Q: A tryptophan sits in a loop just ahead of a run of glycines on this target, a DUF4440 domain-containing protein from Limosilactobacillus. How does a 73-residue minibinder meet that site?

Target: MTRSDEEAVVEIYRAENRAMVERDQATLERILAETMTLTHMTGYVQPRQEWIAQIMDGKMKYYSSTEERVFDVVVEGYQASLVGQNRVKASVWGGGVSTWPLQMRVNLKRQAGRWQIVSQVASTY

Starting binder: SDPSQPDLAKMSRGDLRGYIDLLRRFLKFLRAKIAEIEARGIQSEYDRRKLAEWKRKVPRAERQLAAAIEELQ

Structure prediction before any mutation:
């Protein structure tokens, strides 16, 4: 093992942001738990499968995601959490293009030797 | 308070306009999903649960939209 659990969960957050922009379905399926939900700034709790499908069909179109900060990284056994702050340029559900100061509270679980995101909640900063 | 909802008072006017657009698109999305199930009828327990969930979110999103519009003015 060449990386601490703290470093591993931060890398999963970063991989998610890259995969959103690149529309990398395989990476998203690997790092997101099957039961993962994403709570949007609207309060909509979106299942993993719906979110990935909407990335792939363009309903969730991410043009860029620039990391500003990752903090409050906590690892307790096989559970972890972090807060990420990225400026995300996106068009959501056919809307205009906006850049959001998007704050994500991310919860992760380690299972079968790997970390996966099990839930995440969006707000602004 | 809902941790996912932004603090409207802290948003710039540009961000408020973007959030209003987002909420309008979210309402369109919810209404389309509701209409799809209502047109074909409930055919599963999944349909029943999602319809109920989406119908609860409409008035919430409407209130958020009204609040965002008021904050912009």

A: The structures and the changes in binding are all computed, not measured. From the binder's first helix, L22, F26 and F29 gather around that tryptophan, target W93, while R25 lies along the loop. Binder Y19, D21 and K57 hydrogen-bond to the target backbone at M41, G96 and G43, respectively. Each design is compared with the template, meaning the best binder so far.

Q: Suppose I claim that S4D+E53I makes a better binder than the template. Do you agree?

A: I disagree; it is predicted to bind far worse. Binder S4, in a loop, lightly touches the target around H40 and A122, and E53 in the second helix brushes target V45. The variant has no reliable placement, so neither substitution can be singled out.

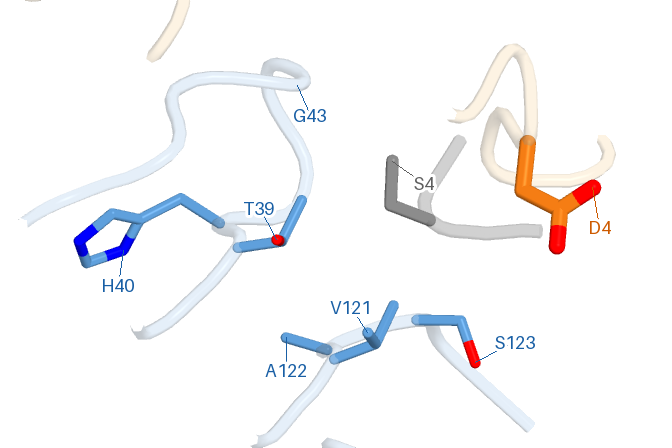
S4D is overlaid on the earlier pose, with the old side chain gray, the new one orange, and target T39, H40, G43, V121, A122 and S123 blue. These views use one predicted model apiece and draw its polar contacts as dashes; the description keeps to bonds found in a majority of the models.

Q: Is binding diminished with D15E?

A: No, it is predicted to be enhanced, and this becomes the template. Binder D15, in the first helix, grazes target W100 and P101, and the longer glutamate also reaches T99. Elsewhere, binder K33 gains a salt bridge to target E50, while binder L22 loses contact with target W100. The extra reach or the bridge may account for the gain.

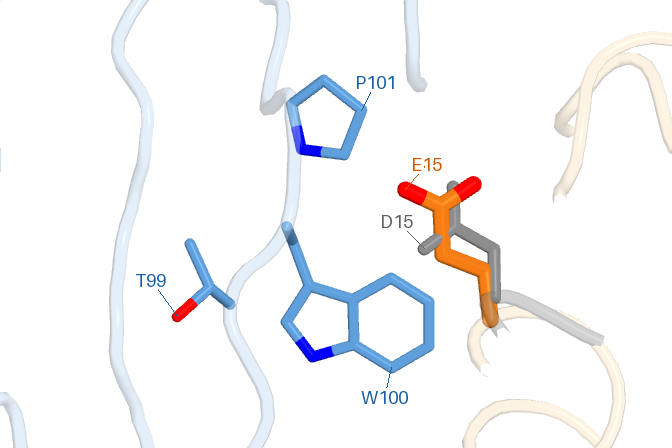
D15E is shown beside target T99, W100 and P101.

Q: How should R25E+Q64T rank against the template?

A: Far below it in predicted binding. Binder R25 lies against target W93, G94 and G95, hydrogen-bonding to the G94 backbone, while Q64 in the second helix skims target M41 and T42. Neither replacement holds a contact, and the pose changes. Glutamate lacks arginine's reach and hydrogen-bond donors, a plausible cause, though the substitutions are not separated.

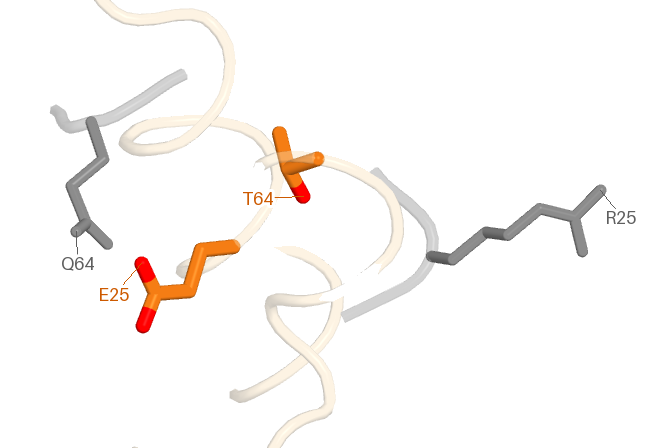
R25E+Q64T is shown with the old binder overlaid on the new pose.

Q: What does A32G do to recognition of the target?

A: Recognition is predicted to suffer. Neither residue at this first-helix position keeps in touch with the target, but binder L22 loses its packing against target W93, while binder E15 settles against target P101. Glycine may loosen the helix, which would be an indirect effect.

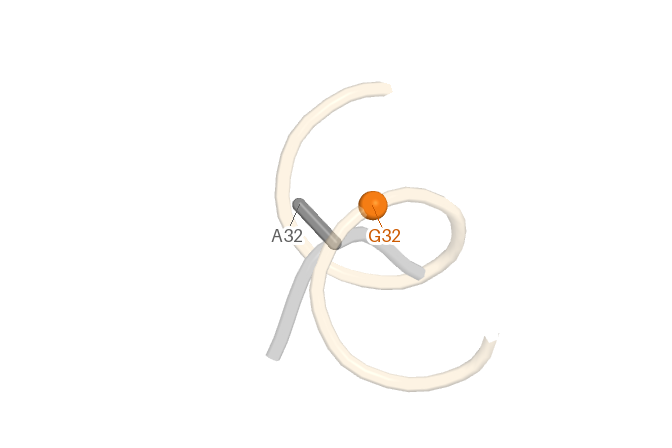
A32G is shown with no target residue near enough to draw.

Q: Would K33R bind any differently from the template?

A: Yes, more weakly, by prediction. Binder K33, in the first helix, forms the salt bridge with target E50, whereas arginine finds no lasting partner. Binder F29 also loses contact with target W93. Keeping the charge is apparently not enough to keep the geometry.

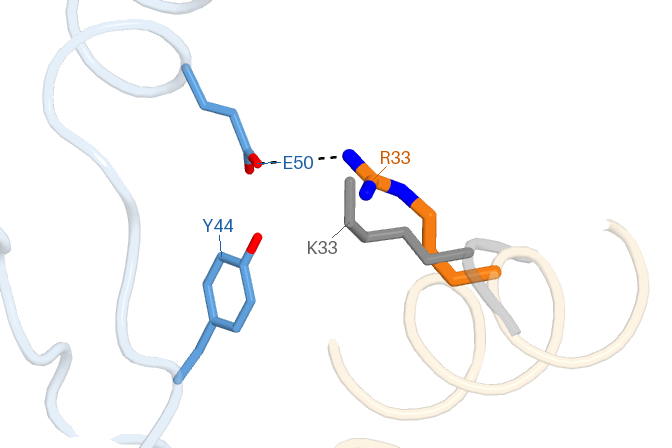
K33R is shown with target Y44 and E50.

Q: Is binding preserved, improved or reduced after K33Q?

A: Greatly reduced, in the model. Neutral glutamine gives up the bridge to target E50, and new packing and hydrogen bonding between binder W54 and target Y44 do not compensate. Both replacements suggest that lysine suits this template.

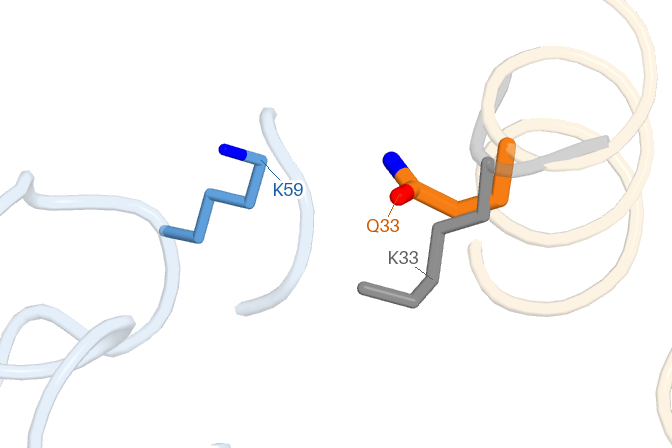
K33Q is shown with target K59, the old binder overlaid on the new pose.

Q: Agree or disagree: M11F+K57Y is a better binder than the template.

A: Agree, it is predicted to bind better, and both substitutions join D15E in the template. Binder M11, in a loop, only brushes target W100, whereas phenylalanine rests against W100 and T124. In the second helix, K57 hydrogen-bonds to the backbone of target G43; tyrosine instead bonds to the V45 backbone and lies against Y44.

Binder W54 also engages target Y44, and binder Q64 bonds to the target's T42 backbone, although the K33 bridge and binder P6's contact with target T124 disappear. Both new rings plausibly suit their aromatic neighbours, but the gain belongs to the pair.

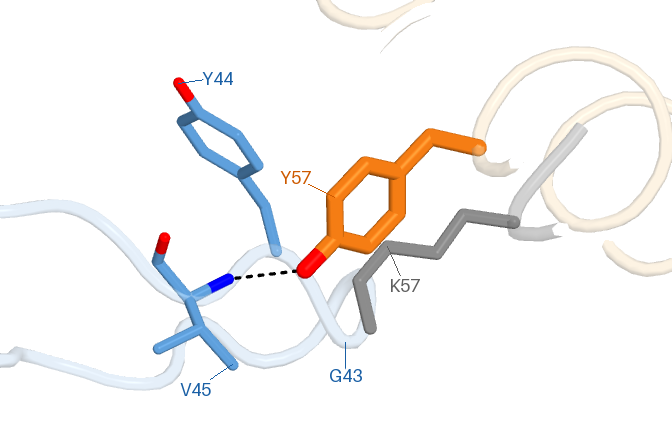
K57Y is shown with target G43, Y44 and V45.

Q: On this template, does A32G diminish binding?

A: No, predicted binding is essentially undiminished. Again, neither residue has a lasting target contact. The stronger modelled interface may tolerate a more flexible helix, but the contacts do not explain the difference from before.

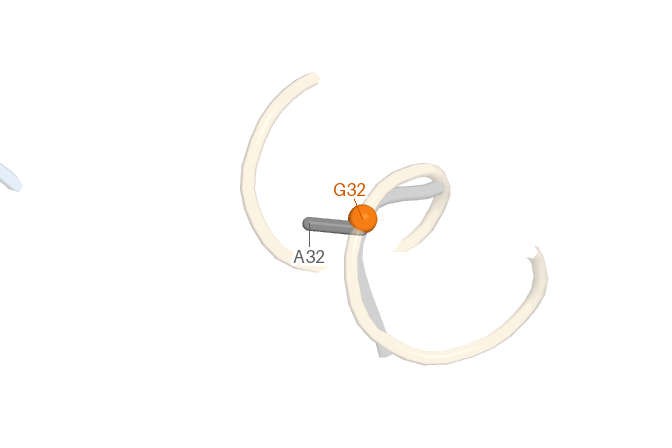
A32G is shown without any nearby target residue.

Q: Where does F11Q+Y57Q rank against the template?

A: Far below it, as computed. Binder Q11 loses the packing against target W100 and T124. Binder Q57 still meets target Y44 but lacks the bond to V45. New contacts from binder L22 and F29 do not rescue the design, suggesting that at least one of the aromatic residues matters.

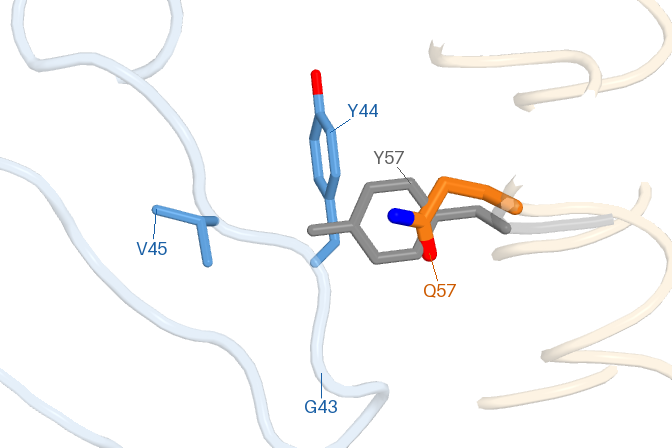
Y57Q is shown with target G43, Y44 and V45.

Q: I wonder how I42V+W54Y affects recognition.

A: It looks essentially the same in the prediction. Binder loop position 42 holds no target contact either way. In the second helix, Y54 packs against target Y44 as tryptophan does, but without the hydrogen bond, so that bond seems dispensable.

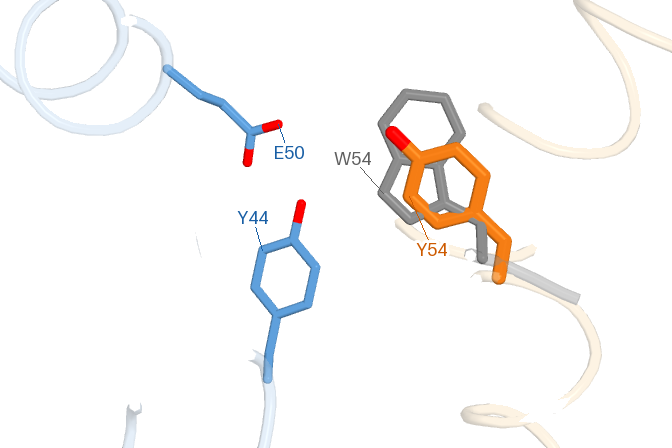
W54Y is shown with target Y44 and E50.

Q: Would R13K change how the binder holds the target?

A: No, it is expected to bind essentially no differently. This first-helix substitution keeps the positive charge, and neither side chain consistently reaches the target. The template keeps R13.

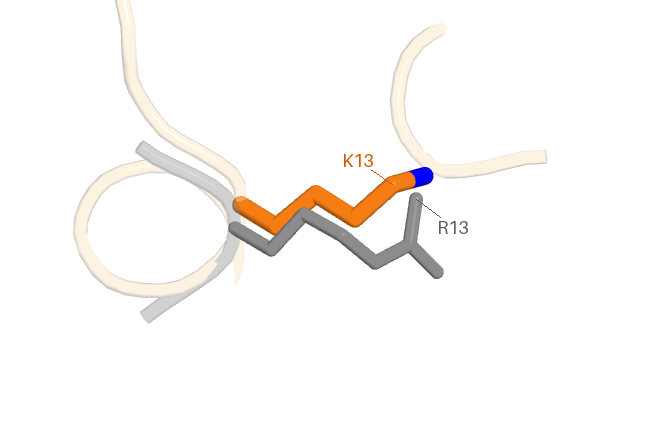
R13K is shown with no target residue in drawing range.

Q: Does K50A+Y57W preserve, improve or reduce binding?

A: It sharply reduces predicted binding. Binder K50, in the second helix, has glancing contacts with target Y44, P47 and E50, which alanine loses. W57 spreads over target T42, G43 and Y44 without bonding to V45. Binder Y19 also loses its backbone bond, and L22 leaves target T42 and V92. The bulkier ring may unsettle the interface, though K50A could contribute.

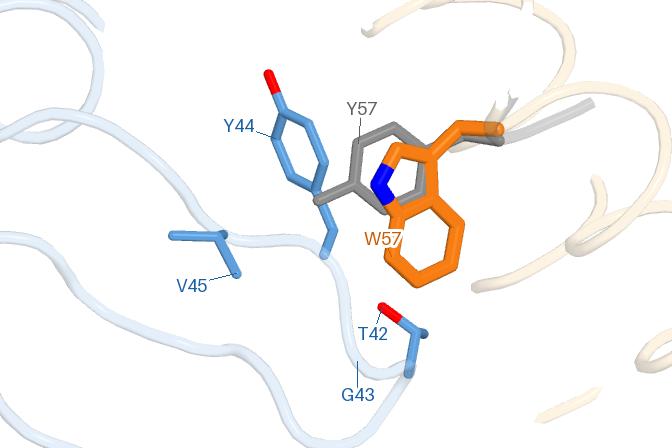
Y57W is shown with target T42, G43, Y44 and V45.

Q: My claim is that Y57F binds better than the template. Do you agree?

A: I disagree; its modelled binding is far worse. Phenylalanine still lies against target Y44, and also G43, but it has no hydroxyl to bond with the V45 backbone. Binder Y19 loses its bond to target M41, and binder L23 and Q64 lose their hold on target T42. Since only the hydroxyl is removed, this is the clearest sign that a ring alone is insufficient here.

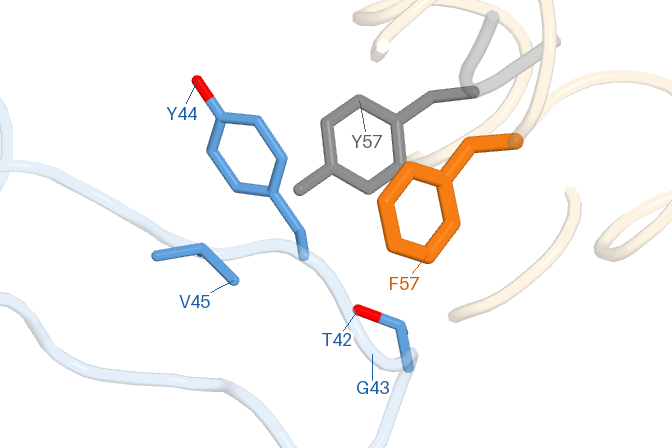
Y57F is shown with target T42, G43, Y44 and V45.

Q: Is binding diminished in the L22Y design?

A: Yes, it is predicted to be diminished. Binder L22 nestles against target T42, V92 and W93. Tyrosine keeps those partners, adds M41 and hydrogen-bonds to H40, so the contacts alone do not explain the decline. A larger, more polar side chain may fit this spot less comfortably.

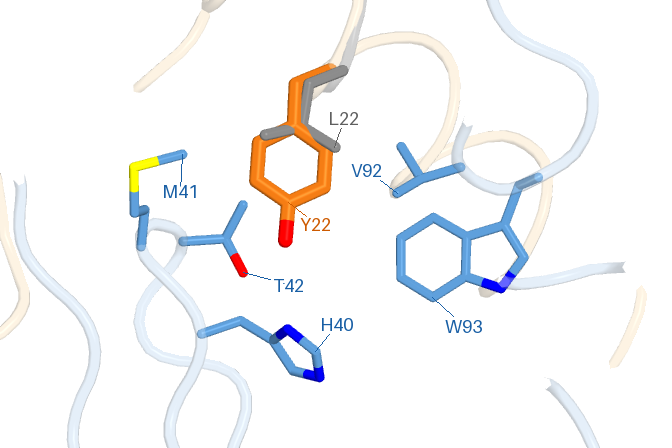
L22Y is shown with target H40, M41, T42, V92 and W93.

Q: How does Q43K rank beside the template?

A: About level in predicted binding, and the template stays. Neither side chain in this binder loop engages the target, so the added charge appears to have no partner.

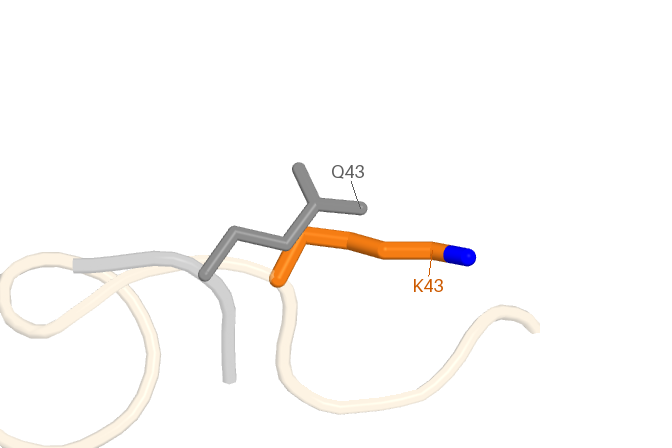
Q43K is shown with no target residue close by.

Q: What is the effect of D2N+I42V on recognition?

A: Predicted recognition is much the same. Both positions lie in binder loops and lack persistent target contacts before and after, which probably explains why removing a charge and trimming a side chain matter little.

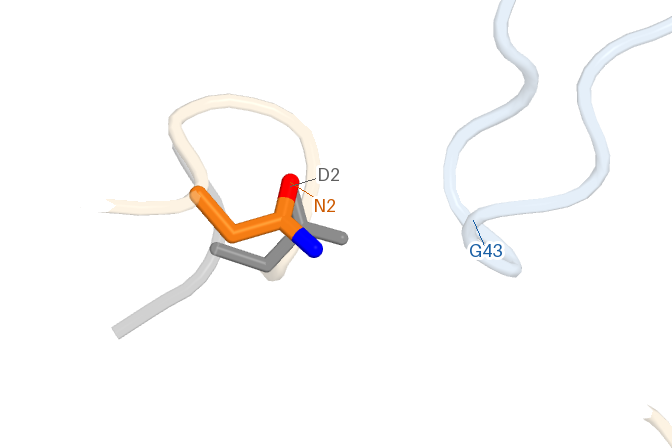
D2N is shown with target G43.

Q: Would Y57N leave the binder binding any differently?

A: Yes, it is expected to bind more weakly. The short asparagine only skims target G43 and Y44, losing the ring packing and the V45 bond. Binder Y19's backbone bond and L23's packing go too. However, binder R60 gains bonds to the target backbone at T42 and G43, and binder P6 meets target T124, which may be why the drop is milder than with phenylalanine.

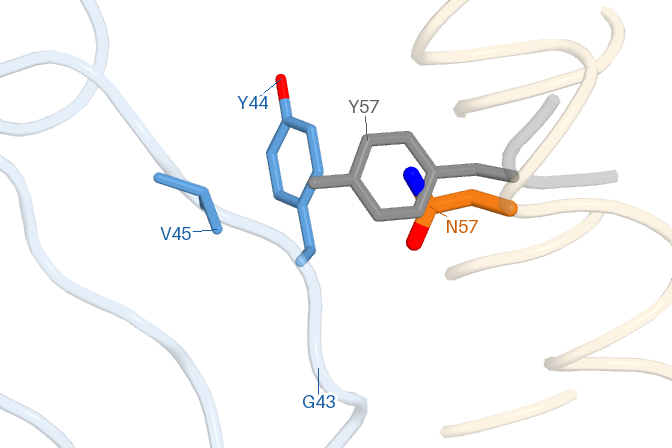
Y57N is shown with target G43, Y44 and V45.

Q: Following A32G+W54Y, is binding preserved, improved or reduced?

A: Preserved, according to the prediction. Binder position 32 stays out of contact, and Y54 rests against target Y44 without a hydrogen bond. Binder L22 gains target M41, while Y19, L23 and Q64 lose the same interactions as in Y57F. Those losses are tolerated here, which points to the missing V45 bond as the likelier problem in Y57F.

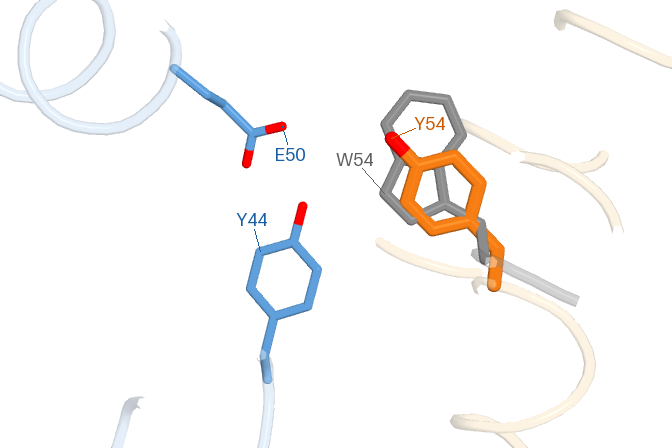
W54Y is shown beside target Y44 and E50.

Q: Which design comes out best overall?

A: M11F+D15E+K57Y, which is predicted to bind far better than the starting binder and has a confidently modelled interface.

Its sequence is: SDPSQPDLAKFSRGELRGYIDLLRRFLKFLRAKIAEIEARGIQSEYDRRKLAEWKRYVPRAERQLAAAIEELQ

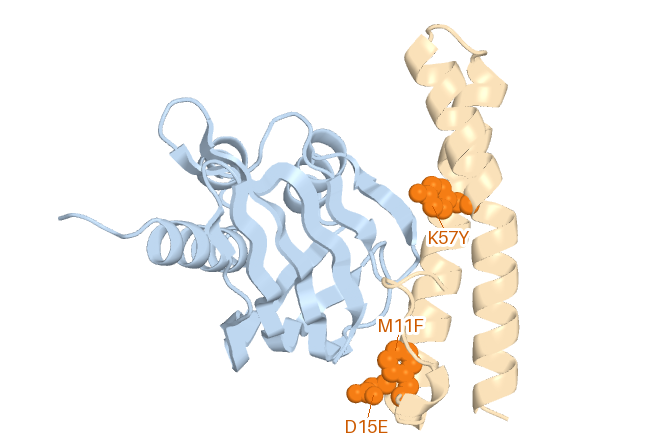
The whole final complex is shown with the target pale blue, the binder pale orange, and side chains that differ from the start as orange spheres.

Q: What does this target want from a binder?

A: The predictions favor hydrophobic packing around target Y44, W93 and W100, together with hydrogen bonds to the target's backbone. The clearest preference is tyrosine at binder position 57, whose ring meets target Y44 while its hydroxyl reaches V45. Binder F11, by target W100, is favored alongside it, though never assessed alone, and glutamate is preferred to aspartate at 15.

On the binder's first helix, leucine is preferred to tyrosine at 22, and R25 seems worth keeping against the glycine loop. Y19, D21, L23, F26 and F29 complete that face, but their roles rest on modelled contacts alone. Position 54 accepts tryptophan or tyrosine, and the modest substitutions at 2, 13, 42 and 43 make little difference.

The predictions argue against replacing Y57, against S4D+E53I and R25E+Q64T, and against assuming that extra contacts mean tighter binding. They also counsel care with replacing K33 or putting glycine at 32, both costly in an earlier template, although the glycine is tolerated once F11 and Y57 are in place.